# Substitutions in a minibinder against an ArsR family transcriptional regulator

The target was an ArsR family transcriptional regulator from Gammaproteobacteria.

Target sequence: MFEDPAQLHRALSDSTRLRLVALLDGEGELCVCELVHALDMIQPRISRHLALLRDQGVLRTRRSGQWVLYRLNEELPEWARQVIALTAAAMRETEEGKADRARLSGMQERPSQYCCA

Starting binder sequence: HLSISEILDLVMEEAKEVGKKAEELFKKYPKDKDVIELQFMFDDILQNYQYYLFKEHSEEEQEEQKEYMLEDFEKFKKKFEEVKERLKKQQ

Predicted starting complex, target first:
């Protein structure tokens, strides 16, 4: 998993994927409905980026009932986790990252009872 | 003449049937890369369907969700048959 460090940087080299990573780093676990709301993008685009991050090993998933929850992969090597954390922190300080968090925090009906927040 | 909702319900029902068979392969071959990918492909279909049920969607959003889910389901069915055939030859 990331035997070539350039693979991690290629996974992170997209603004949408950085926004997803930044939200997950701050929140822990989120479902697609929360991520779609936060980024204000159509669900198929968000899902494609999530699948890429999962397939590359940046994210892990688990089922909770009929929901899929996403989180950062804590089993990544230390160097990869530190790169992700620093990059996520930087992304959160951008105007875009701040807007994403504001939309997420303002979400009226976060599906905690369906997504197991 | 089926509504988008009816189409998505039918696709999800068929996807669950294929998904049960893929899960049986996962129980037998939990480290097989293709079998793991089948689990991911099913999760992607399930996630799309659950999001469709979660909130109201515009007509444009519903059409895109339908196209996306149909496409993903066809890929899932095709992948399942390919993996099943490969594993059959390995027995």
């Amino acid at each position: 998993m990331f035997e070539d460090p350039a693979q991690l940087h290629r996974a992170l080299s997209d603004s949408t994927r950085l926004r997803l990573v930044a939200l997950l780093d701050g929140e822990g676990e989120l479902c697609v409905c929360e991520l779609v709301h936060a980024l204000d993008m159509i669900q198929p685009r968000i899902s494609r980026h999530l699948a890429l991050l999962r397939d590359q090993g940046v994210l892990r998933t688990r089922r909770s009932g009929q929901w899929v929850l996403y989180r950062l992969n804590e089993e990544l090597p230390e160097w990869a986790r530190q790169v992700i954390a620093l990059t996520a922190a930087a992304m959160r300080e951008t105007e875009e990252g701040k807007a994403d968090r504001a939309r997420l925090s303002g979400m009226q009906e976060r599906p905690s009872q369906y997504c197991c927040a | 003449h089926l509504s988008i909702s009816e189409i998505l319900d039918l696709v999800m029902e068929e996807a669950k049937e294929v998904g049960k068979k893929a899960e049986e392969l996962f129980k037998k071959y939990p480290k097989d890369k293709d079998v793991i990918e089948l689990q991911f492909m099913f999760d992607d279909i399930l996630q799309n369907y659950q999001y469709y049920l979660f909130k109201e969607h515009s007509e444009e959003e519903q059409e895109e969700q339908k196209e996306y889910m149909l496409e993903d389901f066809e890929k899932f069915k095709k992948k399942f048959e390919e993996v099943k055939e490969r594993l059959k030859k390995q027995q």

All structures and outcomes described here were computed, and none was measured.

1. G19L replaced a glycine in the binder's first helix that had no stable contact with the target. The substitution was computed to be strongly unfavorable, and no reliable binding pose emerged. Leucine may have been too bulky to fit within the binder's own fold.

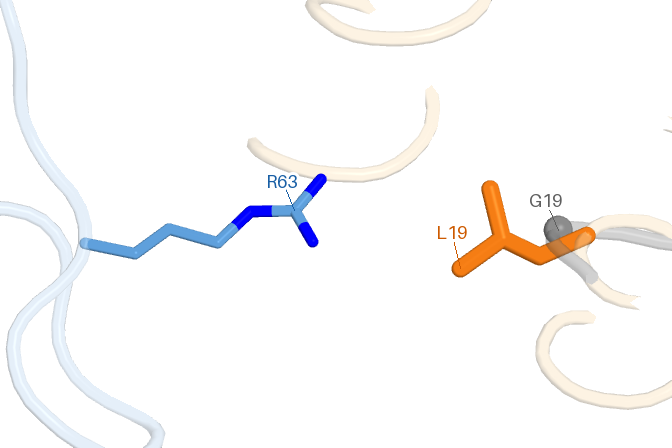
G19L laid onto the parent's pose, with the old residue in gray, the new side chain in orange and target Arg63 in blue. In every panel, a dashed line is a polar contact in that particular model; the discussion ignores those that don't recur across predictions.

2. F40N changed a second-helix phenylalanine that rested against target Arg54. Predicted affinity increased, and the variant became the parent sequence. Asn40 kept the Arg54 contact, so a smaller, polar side chain probably suited this charged surface better than an aromatic ring.

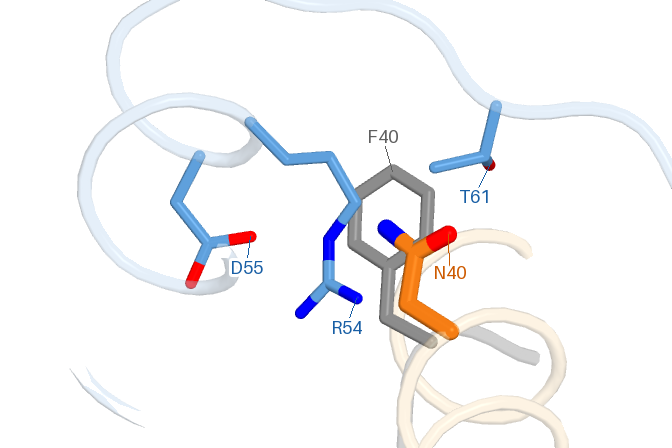
F40N beside target Arg54, Asp55 and Thr61.

3. E13K/Q50A altered binder Glu13, off the interface in the first helix, and Gln50, which met target Gln66 and Trp67 from the second. The calculation favored the pair, and both were carried forward. Ala50 retained the Trp67 contact, and binder Gln65 reached target Pro44, while some packing against target Val36, Arg63 and Val68 was lost. Alanine may have helped as a compact, helix-forming residue, but neither substitution was tested alone.

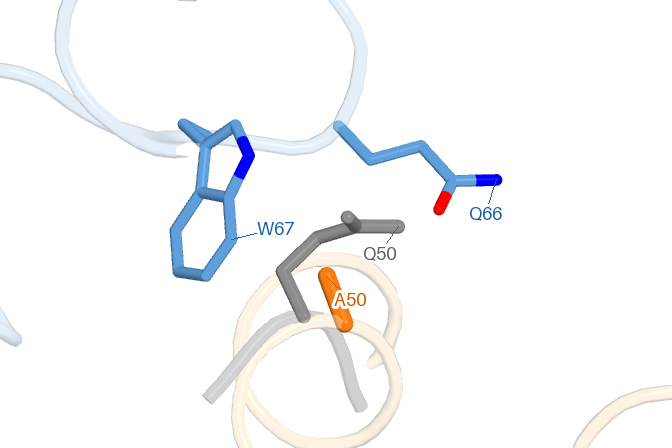
Q50A beside target Gln66 and Trp67.

4. Q47I replaced a second-helix glutamine that nestled against target Val32, Trp67 and Val68 and hydrogen-bonded to target Tyr70 and the backbone of Gln66 and Val68. Predicted affinity decreased sharply. The binder could not be placed with confidence, plausibly because isoleucine lacks the amide needed for the bonds to Val68 and Tyr70.

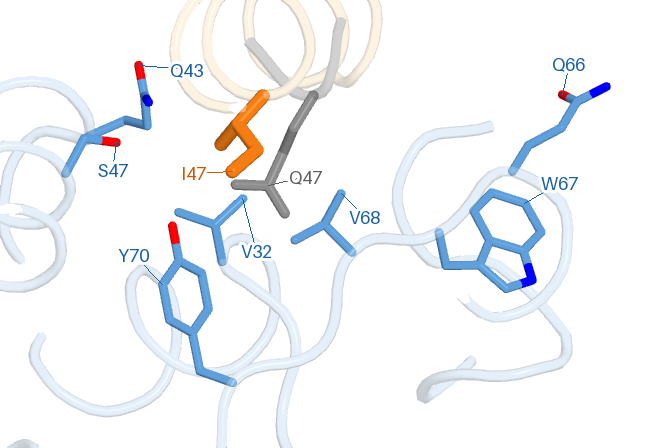
Q47I among target Val32, Gln66, Trp67, Val68 and Tyr70.

5. G19L was tried on the updated parent sequence, where Gly19 still lay off the interface. It was strongly disfavored by the calculation. Leu19 formed no lasting target contact either, again suggesting a problem within the binder.

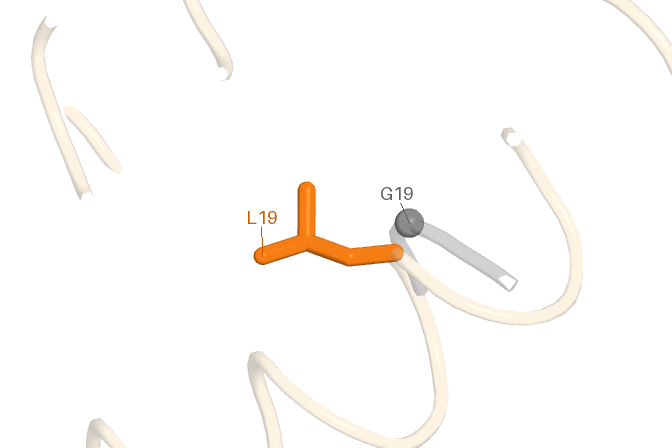
G19L, with no target residue near enough to draw.

6. Y68R exchanged a third-helix tyrosine that lay across target Pro44, Ser47 and Arg48. The result was a large decrease in predicted affinity. Arg68 only grazed target Gln43 and Pro44, and binder Asp43 lost its salt bridge to target Arg63. Removing the ring's broad surface and adding positive charge near Arg48 were likely causes.

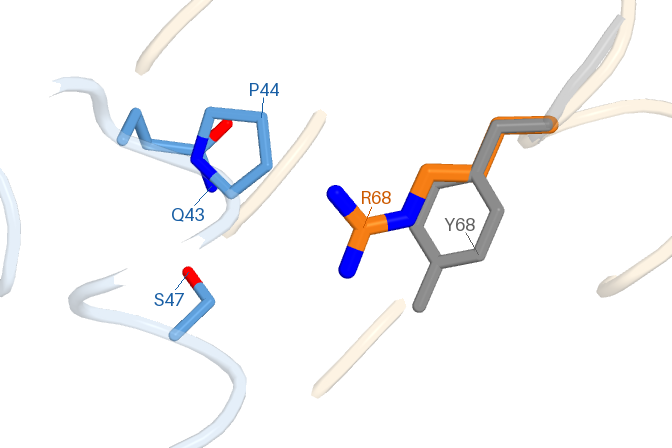
Y68R near target Gln43, Pro44 and Ser47, with the parent laid onto the new pose.

7. Q47W put tryptophan in place of the binder glutamine that hydrogen-bonded to target Gln66, Val68 and Tyr70. This was computed to be highly unfavorable, leaving no dependable pose. Together with Q47I, it suggested that the site required glutamine's slim shape and polar tip.

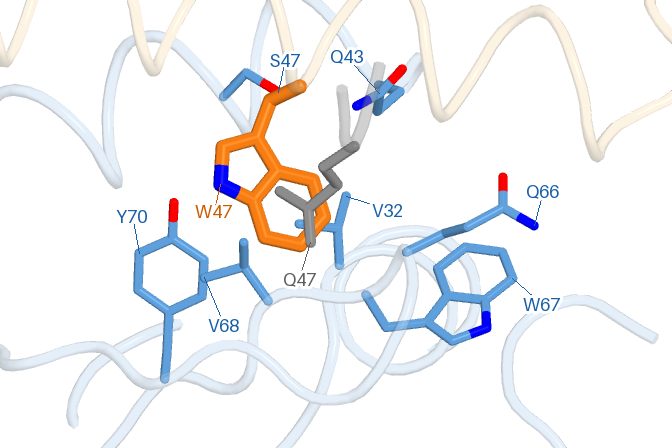
Q47W among target Val32, Gln66, Trp67, Val68 and Tyr70.

8. N40D/E71D changed binder Asn40, which touched target Arg54, and third-helix Glu71, which formed a salt bridge with target Arg48. Predicted affinity decreased. Asp40 gained a salt bridge to Arg54, but Asp71 no longer engaged the target. The shorter acid probably could not reach Arg48, although the trial did not separate the two effects.

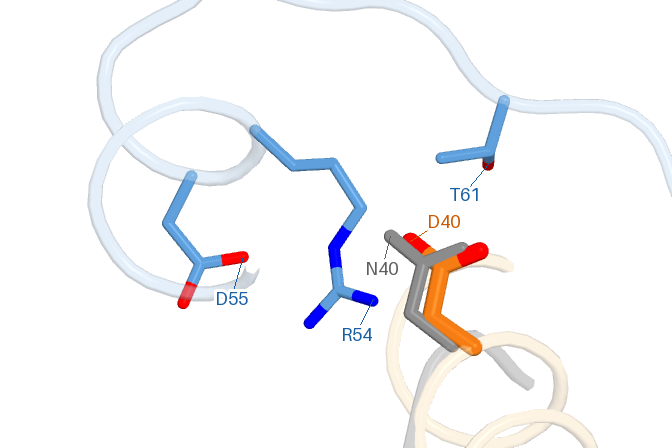
N40D beside target Arg54, Asp55 and Thr61.

9. N48T replaced a second-helix asparagine hydrogen-bonded to target Gln43. Predicted affinity was essentially unchanged, and the parent sequence was retained. Thr48 kept the bond and added packing against Gln43, so another small polar residue apparently served about as well.

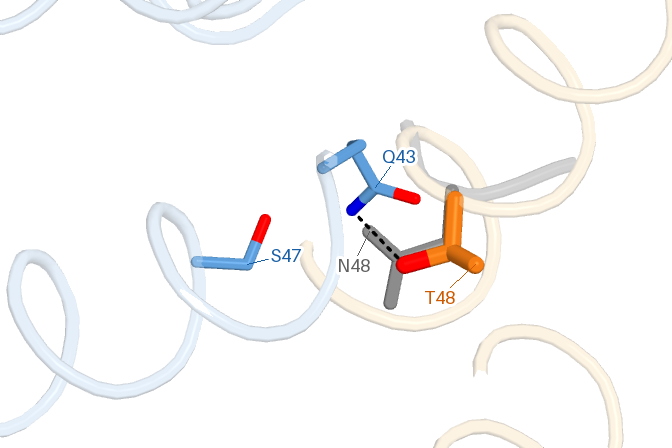
N48T beside target Gln43 and Ser47.

10. D44V/Y51L altered two second-helix residues: Asp44, salt-bridged to target Arg54, and Tyr51, set against target Cys33, Gln43 and Trp67. The calculation strongly disfavored the combination. The pose shifted, with Val44 touching target Thr61 and Leu51 only brushing target Val32, Gln43 and Cys115. New salt bridges from binder Glu60 and Glu64 to target Arg45 did not compensate. Losing the acid, the ring or both may have unseated the helix.

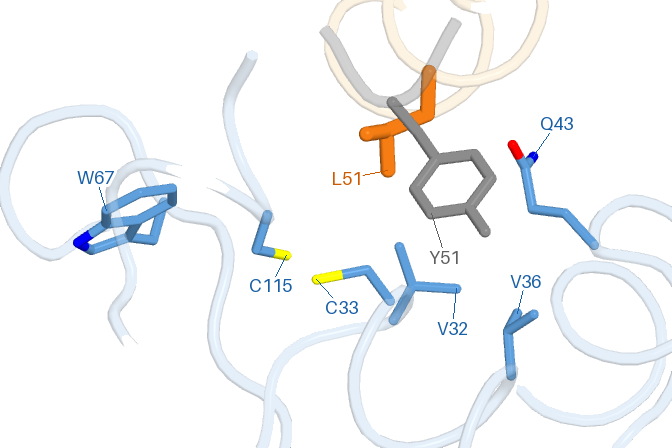
Y51L among target Val32, Cys33, Gln43, Trp67 and Cys115.

11. N48L substituted leucine for the binder asparagine that hydrogen-bonded to target Gln43. Predicted affinity decreased greatly. Leu48 leaned on target Gln43 and Pro44 without that bond, and binder Gln47 lost its bond to the backbone of target Val68. Nonpolar contact seemed a poor replacement for hydrogen bonding here.

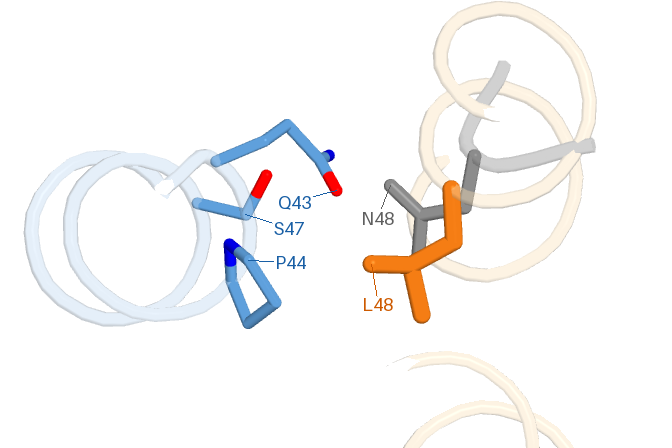
N48L beside target Gln43, Pro44 and Ser47.

12. N48D turned the same asparagine, the partner of target Gln43, into an acid of similar size. The substitution was computed to be favorable and entered the parent sequence. Asp48 kept the hydrogen bond, so the contacts alone did not explain the gain. A carboxylate may have accepted that bond more strongly or complemented the arginines on this face of the target.

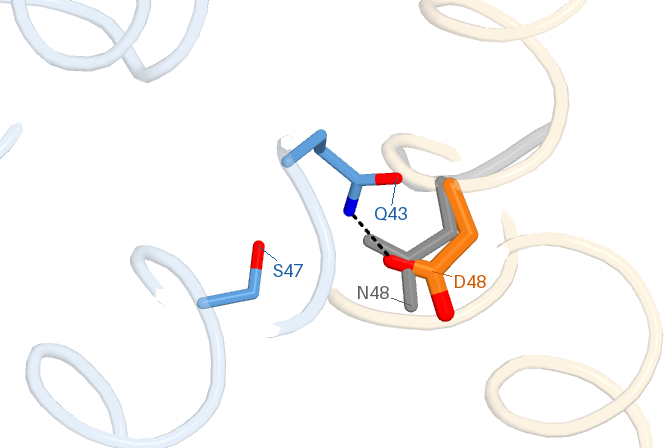
N48D beside target Gln43 and Ser47.

13. N40S/A50Y changed binder Asn40, next to target Arg54, and Ala50, which in this parent touched target Gln66 and Trp67. The pair was disfavored by the calculation. Ser40 scarcely reached Arg54, Tyr50 contacted only Gln66, and binder Gln47 lost its bond to target Val68. Serine may have been too short, or tyrosine too large for the helix to sit closely.

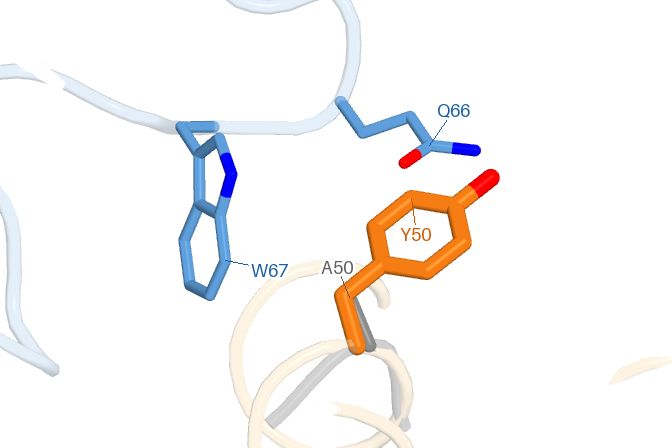
A50Y beside target Gln66 and Trp67.

14. H57L replaced a binder loop histidine with no persistent target contact. It was computed to be very unfavorable. Leu57 also stayed off the target, while binder Gln65 traded its contact with target Pro44 for a hydrogen bond to target Gln43. These small changes did not account for so large an effect, which may have arisen in the loop's conformation.

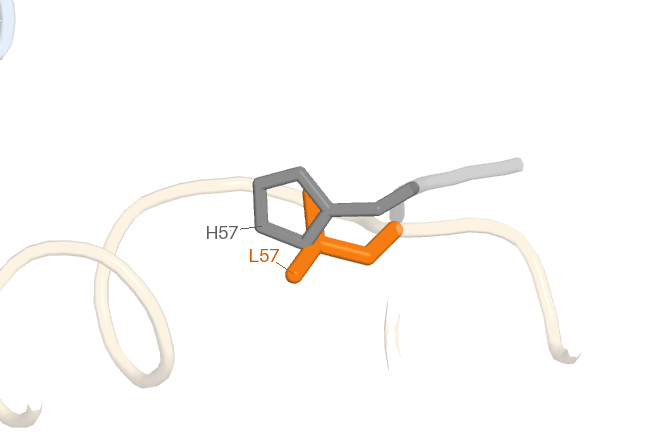
H57L, with no target residue near enough to draw.

15. Q65M/Y68R altered third-helix Gln65, which touched target Pro44, and Tyr68, which covered target Pro44, Ser47 and Arg48. Predicted affinity decreased. Both new side chains met Pro44 and Arg68 also reached Ser47, but its charge sat near Arg48 and was probably repelled. The loss was milder than with Y68R alone, but the parent also differed, so Met65 could not be credited.

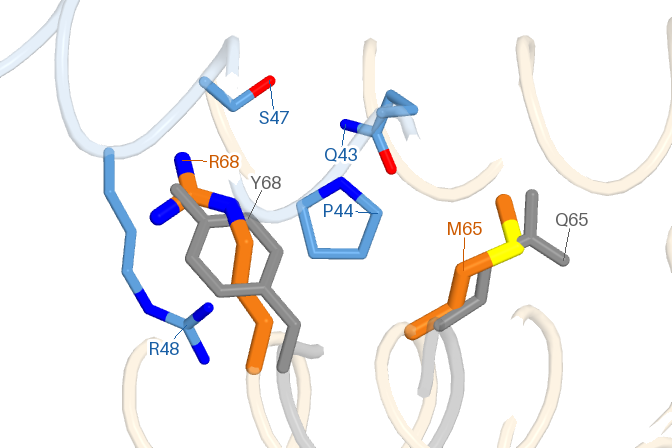
Q65M/Y68R near target Gln43, Pro44, Ser47 and Arg48.

16. F26K exchanged a first-helix phenylalanine that lay outside the interface. The calculation disfavored it. Lys26 did not engage the target either, yet binder Gln47 lost its contact with target Trp67 and its bond to target Val68. The phenylalanine may have supported the helix packing that positioned the binding face.

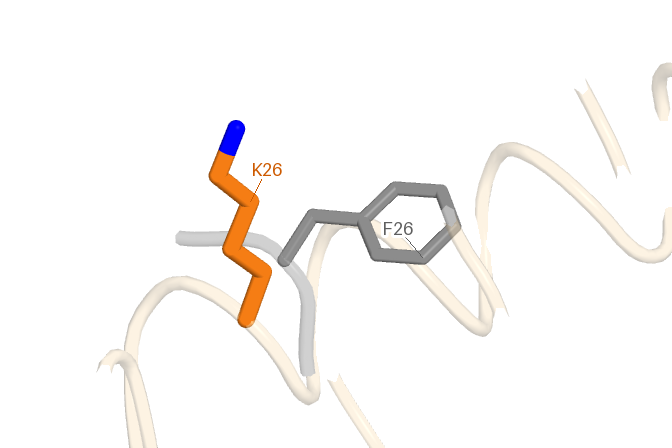
F26K, with no target residue near enough to draw.

17. Y51K/E61H replaced binder Tyr51, which contacted target Cys33, Gln43 and Trp67, and third-helix Glu61, which lay against target Ile42. Predicted affinity decreased steeply, and no trustworthy pose was found. Loss of the aromatic ring was a plausible cause, as with D44V/Y51L, though Tyr51 was never changed alone.

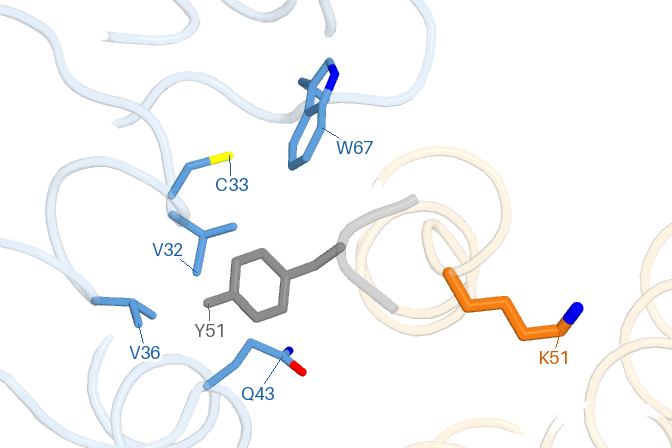
Y51K laid onto the parent's pose, among target Val32, Cys33, Val36, Gln43 and Trp67.

The best design was the one from trial 12, carrying E13K/F40N/N48D/Q50A. The calculation favored it strongly over the starting design and modelled its interface with confidence.

Final binder sequence: HLSISEILDLVMKEAKEVGKKAEELFKKYPKDKDVIELQNMFDDILQDYAYYLFKEHSEEEQEEQKEYMLEDFEKFKKKFEEVKERLKKQQ

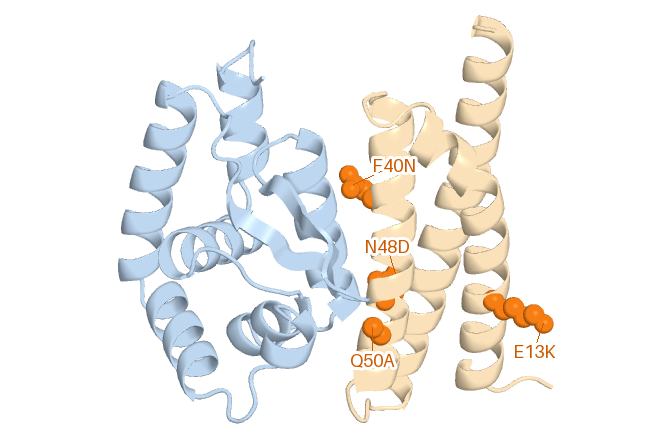
The final complex, with the target in pale blue, the binder in pale orange and the side chains of E13K/F40N/N48D/Q50A as orange spheres.

Overall, the predictions favored an interface built around binder Gln47, hydrogen-bonded to the target strand bearing Val68 and Tyr70. Aromatic residues supplied broad packing: binder Tyr51 and Phe54 against target Cys33 and Trp67, and binder Tyr68 against target Pro44, Ser47 and Arg48. Acids matched the positive surface, with binder Asp43, Asp44 and Glu71 paired to target Arg63, Arg54 and Arg48, respectively. Binder position 48 did best with aspartate as a hydrogen-bond partner for target Gln43, and position 40 with a polar asparagine. A small residue appeared to suit position 50, though that evidence came only from paired substitutions.

The predictions disfavored hydrophobic replacements at binder positions 47 and 48, arginine at 68, and paired substitutions that removed Tyr51 or shortened Glu71. They also favored keeping binder Gly19, Phe26 and His57, which lay off the interface but may have maintained the binder's shape.